The target is the B5 domain of the phenylalanine--tRNA ligase beta subunit from Deinococcus radiodurans.

Target sequence: EVPQTITTTGEQIRALLGMHIGTAEMRESLTRLGCTVTGDGDSLTVTPPSWRVDMVIWQDLAEEVARLHGFTELPE

Starting antibody Fv, numbered sequentially along each chain: VH: EVQLQQSGPELVKPGASVKMSCKASGYTFTDYAMHWVKQKPGQGLEWIGFINHKRGFIKYNEKFKGKATLTSDKSSSTAYMELSSLTSKDSAVYYCARADFKTLPMDYWGQGTTLTVSS VL: DVLMTQTPLSLPVSLGDQASISCRSSQSLLDDDGDNYFEWYLQKPGQSPKLLIYKASNRFSGVPDRFSGSGSGTDFTLKISRVEAEDLGVYYCFQISHHPNTFGGGTKLEIK

All structures and changes in binding described here are computed predictions, and none has been measured.

The first mutant combines VL D31N and VL Y37T. Both original CDR-L1 residues lie against target H20, and the aspartate also hydrogen-bonds to it. With these mutations, predicted affinity falls sharply. No reliable pose emerges, but the histidine plausibly favors a carboxylate partner and an aromatic neighbor, and this mutant removes both.

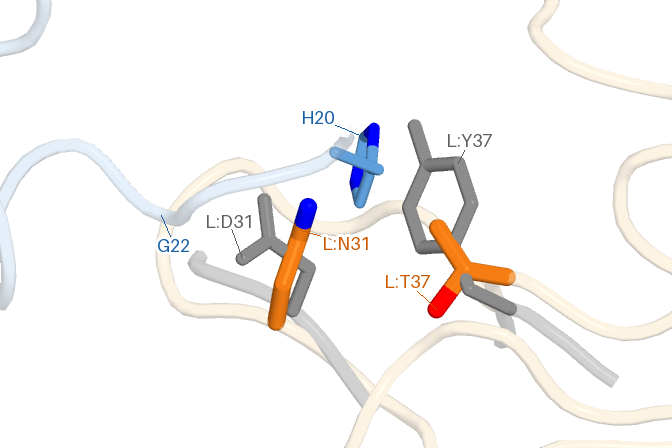
VL D31N and Y37T near target H20 and G22, with old side chains in gray, new ones in orange and target residues in blue. Each close-up shows one of several predicted models, with close polar atoms joined by dashes; only those that persist from model to model count as bonds in the text.

VH L104G alters a CDR-H3 leucine covering target G18, M19 and H20, while VL I96L alters a CDR-L3 residue that grazes target H20. According to the model, the pair likely diminishes binding greatly. The binder cannot be placed with confidence. Glycine may leave a gap over the target loop, although the two effects cannot be separated.

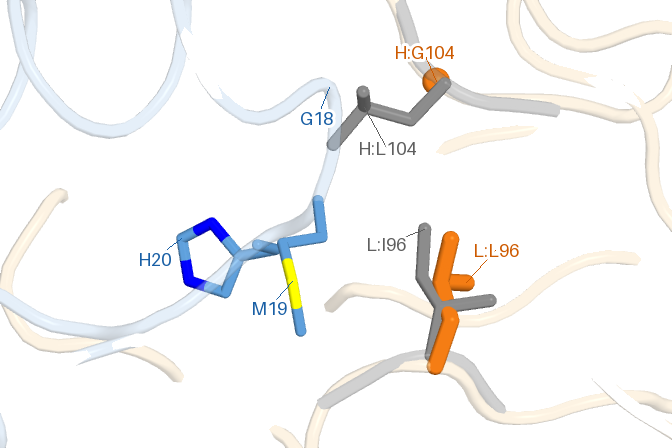
VH L104G and VL I96L, overlaid on the earlier pose, with target G18, M19 and H20.

The next mutant carries VH F57Y and VL D31R. The CDR-H2 phenylalanine rests on target L17 and E63, and the aspartate bonds to target H20. The calculation gives much weaker binding, without a dependable structure. Arginine reverses the charge and adds bulk beside the histidine, which may matter more than the added tyrosine hydroxyl.

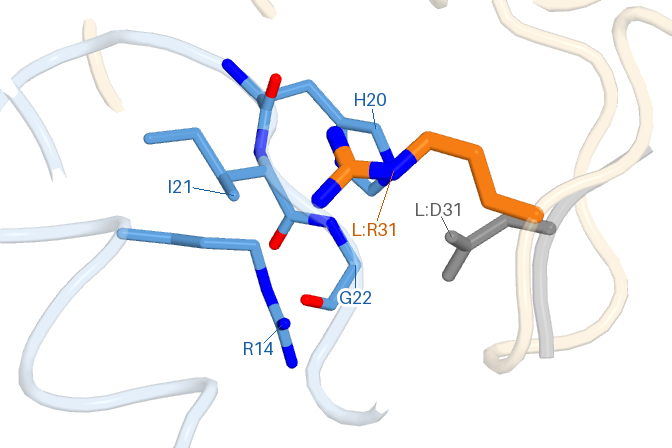
VL D31R, overlaid on the earlier pose, with target R14, H20, I21 and G22.

VL D31N and VL D32F replace adjacent aspartates that hydrogen-bond to target H20 and the backbone of target A24, respectively. This complex is predicted to hold together far less tightly than that of the working design. Its contacts are uncertain, but a phenyl ring cannot reproduce a carboxylate's hydrogen bond, and asparagine may be a poorer partner for histidine.

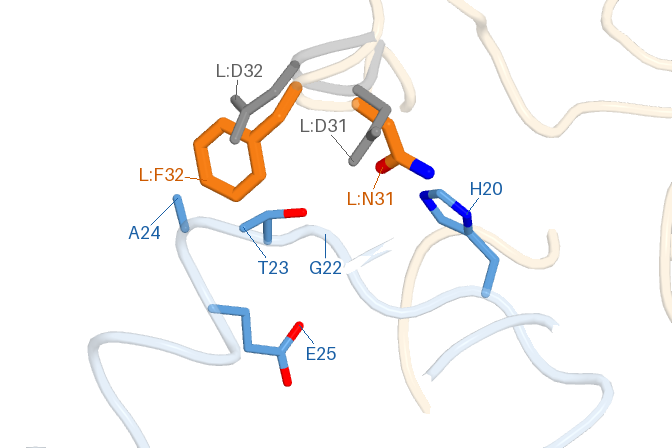
VL D32F and D31N, overlaid on the earlier pose, with target H20, G22, T23, A24 and E25.

VH R55Q is paired with VL D31G. The CDR-H2 arginine contacts target L16 and forms a salt bridge with target E63, while the aspartate engages target H20. The predicted outcome is a large loss of affinity. No pose is trustworthy, and removing charged partners from two separate patches is a possible cause.

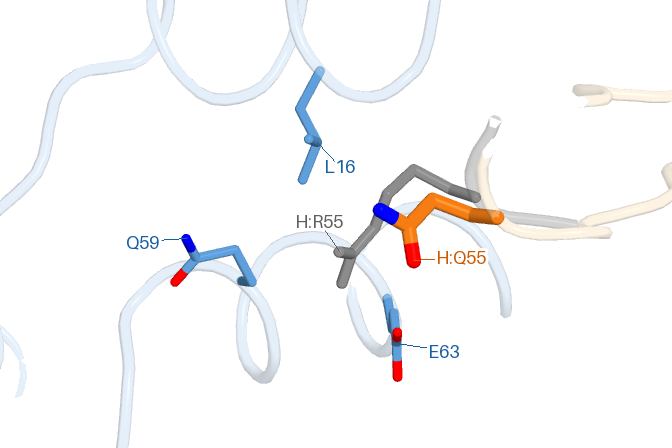
VH R55Q, overlaid on the earlier pose, with target L16, Q59 and E63.

VH L104V and VL D31K change two residues that meet at target H20, the leucine also spanning target G18 and M19. With this pair, modelled affinity drops steeply. The geometry is unresolved. Valine may lack the reach of leucine, and lysine puts a positive charge where a hydrogen-bond acceptor stood.

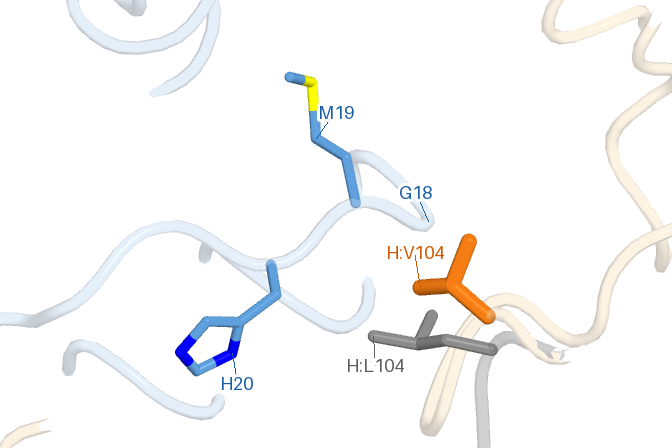
VH L104V, overlaid on the earlier pose, with target G18, M19 and H20.

VH F101H and VL Y37L replace the rings that lie against target G18 and H20, respectively. The model suggests that they greatly diminish binding, and it offers no reliable pose. Histidine is smaller and more polar than phenylalanine, and leucine lacks a flat face, so either may cover the target loop less well.

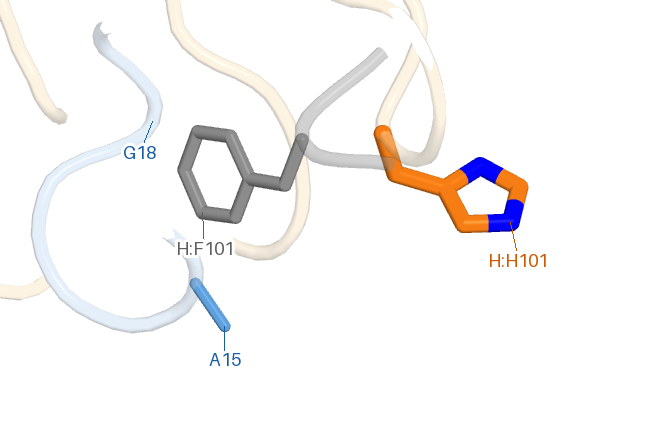
VH F101H, overlaid on the earlier pose, with target A15 and G18.

VH M34T in CDR-H1 and VL D35K in CDR-L1 affect residues with no persistent target contact. Much tighter binding is computed, and this mutant becomes the working design. Neither new residue makes a steady contact either. Elsewhere, VL D31 gains a hydrogen bond to the backbone of target T23 and the VL I96 backbone gains one to target H20, while VL D32 loses its bond to target A24. The loops may settle differently, but neither mutation can be credited alone.

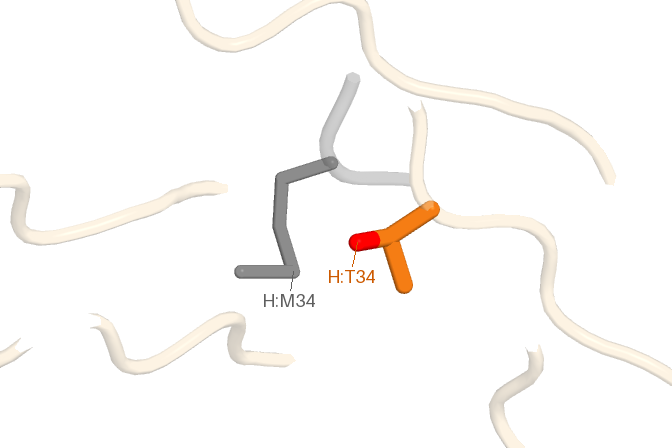
VH M34T, with no target residue near enough to be drawn.

VH R55H and VL D32K come next. The arginine touches target L16 and pairs with target E63, and the aspartate now only skirts target T23, A24, R27, G41 and D42. The mutant is expected to bind far less tightly than the working design. Its pose is uncertain, but a short, mostly neutral histidine probably cannot keep the salt bridge, and lysine may repel target R27.

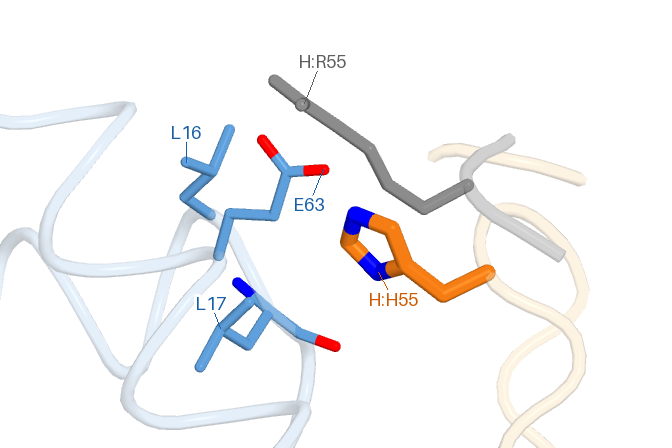
VH R55H with target L16, L17 and E63.

VH F101L and VH L104N both fall in CDR-H3, where the phenylalanine contacts target A15 and G18 and the leucine covers target G18 to H20. A large loss of affinity is predicted. VH L101 retains only target G18, and VH N104 trades packing for a hydrogen bond to that glycine's backbone. VL D32 regains its bond to target A24, but the bonds from VL D31 to target T23 and from VL I96 and S97 to target H20 disappear. Polar contact seems a poor substitute for nonpolar coverage here.

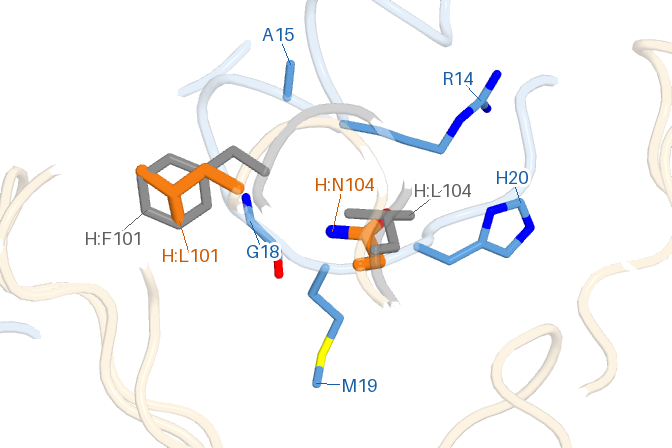
VH L104N and F101L with target R14, A15, G18, M19 and H20.

VL D33N accompanies VL I96L. The aspartate forms a salt bridge with target R14 while touching the like-charged target D42, and the isoleucine meets target H20 through packing and a backbone hydrogen bond. With both mutations, predicted affinity falls a long way. No pose is dependable, but losing the salt bridge may outweigh any relief of repulsion, and leucine's different branching may also contribute.

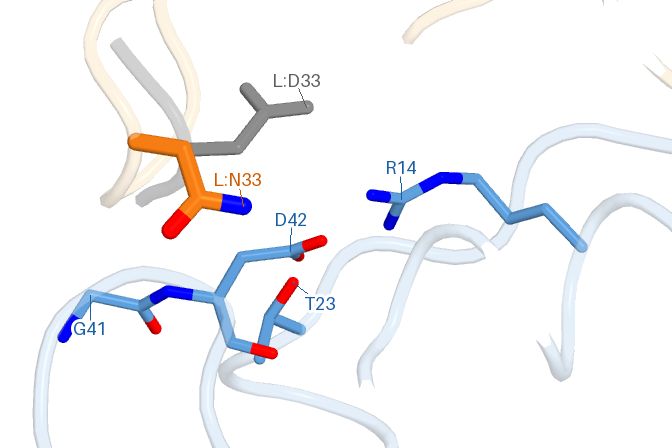
VL D33N, overlaid on the earlier pose, with target R14, T23, G41 and D42.

VL D31L and VL Y37L replace two partners of target H20. In the working design, the aspartate also pairs with target R14 and bonds to the target T23 backbone, close to target D42. The model indicates that binding is likely much diminished. The new contacts are unknown, but leucine side chains can supply neither these polar interactions nor an aromatic face.

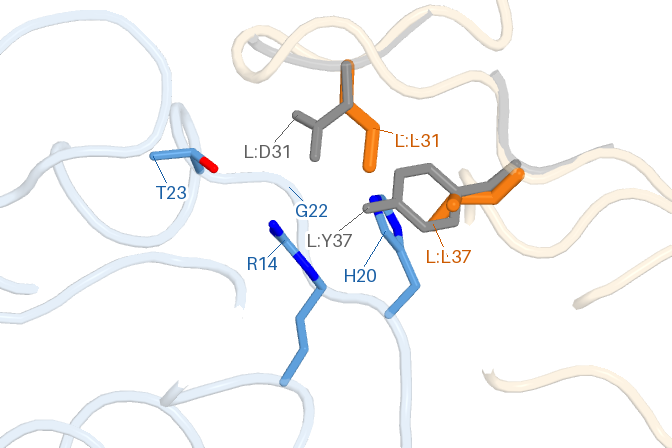
VL D31L and Y37L, overlaid on the earlier pose, with target R14, H20, G22 and T23.

VH H53N changes a CDR-H2 residue without lasting target contact, and VL H99L changes a CDR-L3 residue that now brushes target M19. Tighter binding is computed, and both mutations join the working design. VH N53 still makes no steady contact, while VL L99 lightly touches target M19, I21 and F71. VH F57 gains contact with target L16 and VL D31 with target G22, as VH K59 loses packing against target M19 and H69. Leucine may suit its nonpolar surroundings better, though its contribution is not isolated.

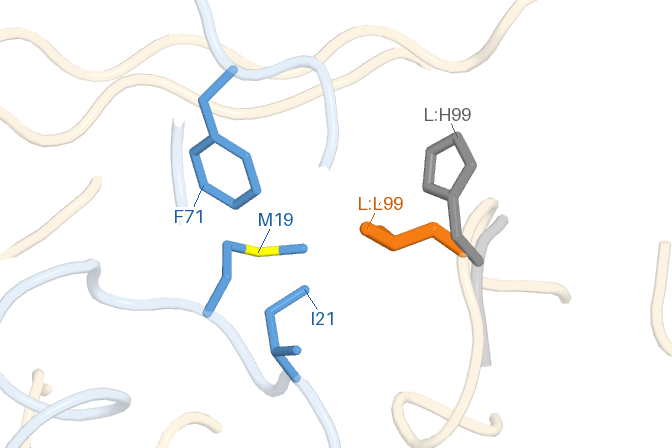
VL H99L with target M19, I21 and F71.

VL D33L and VL S97Y alter the aspartate that contacts target R14 and D42 and a serine whose backbone bonds to target H20. The modelled complex is far less tightly bound than that of the working design, and has no well-defined pose. Leucine cannot form the salt bridge to the arginine, and tyrosine may crowd CDR-L3.

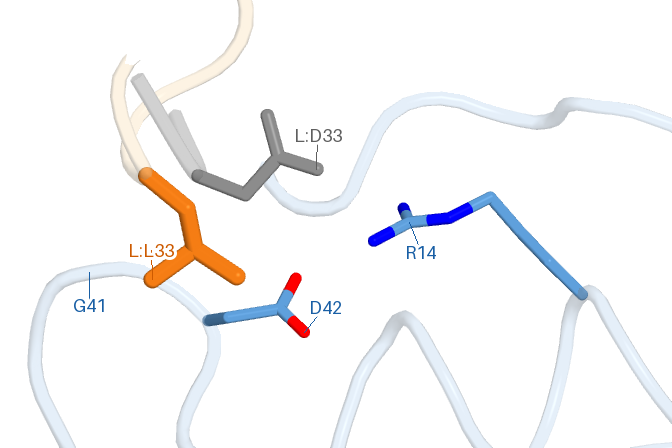
VL D33L, overlaid on the earlier pose, with target R14, G41 and D42.

VH H35N is combined with VH G56S. The CDR-H1 histidine grazes target M19, and the CDR-H2 glycine shares a backbone hydrogen bond with target L74. The prediction is a large loss of affinity. VH N35 has no steady contact, and VH S56 loses the bond, only skimming target T72 to L74. Packing of VH I51 against target L74 and VH F57 against target A66 is also lost. Glycine may allow a backbone shape that serine disfavors.

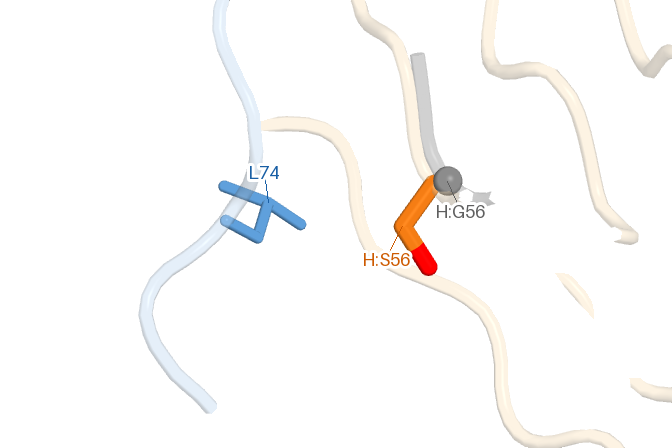
VH G56S with target L74.

VH I58L and VH F101T change an isoleucine that pairs backbones with target T72 and touches target L74, and the phenylalanine over target A15 and G18. With these mutations, computed affinity falls sharply. VH L58 keeps the same contacts, but VH T101 loses target A15 and VH F57 loses target L16. The missing ring is the likelier cause, although the pairing leaves this open.

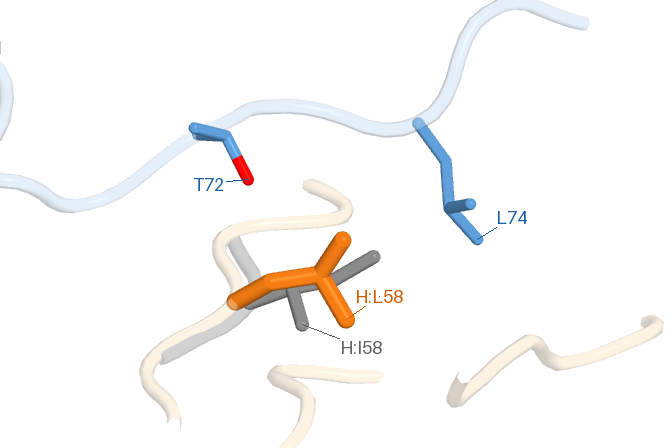
VH I58L with target T72 and L74.

The best design carries VH M34T, VH H53N, VL D35K and VL H99L. Its interface is modelled with confidence, and it is predicted to bind far more tightly than the starting Fv.

Final sequence: VH: EVQLQQSGPELVKPGASVKMSCKASGYTFTDYATHWVKQKPGQGLEWIGFINNKRGFIKYNEKFKGKATLTSDKSSSTAYMELSSLTSKDSAVYYCARADFKTLPMDYWGQGTTLTVSS VL: DVLMTQTPLSLPVSLGDQASISCRSSQSLLDDDGKNYFEWYLQKPGQSPKLLIYKASNRFSGVPDRFSGSGSGTDFTLKISRVEAEDLGVYYCFQISHLPNTFGGGTKLEIK

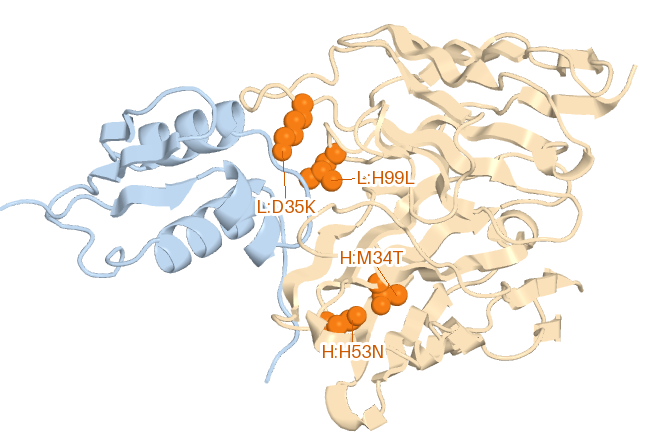
The final complex, with the target in pale blue, the binder in pale orange and side chains that differ from the start as orange spheres.

The predictions favor a binder that encloses the target loop from G18 to H20. This calls for large nonpolar side chains at VH F50, F101 and L104, an aromatic ring at VL Y37, and backbone hydrogen bonds from VL I96 and S97. Acidic residues suit VL D31 and D33, which pair with target R14, and VL D32, which pairs with target R27 in the final model. In CDR-H2, the models favor glycine at VH 56, backbone pairing from VH G56 and I58 to target L74 and T72, and a ring at VH 57 against target L16, L17 and F71. Arginine appears preferable at VH 55, although its salt bridge is absent from the final model.

The changes to avoid are neutralizing or reversing those acids, shrinking the CDR-H3 side chains or making them polar, and disturbing the backbone pairing. Because every mutant carries two mutations, these preferences remain inferences. The predicted gains come from positions with little or no direct contact, changed while the central residues stay intact.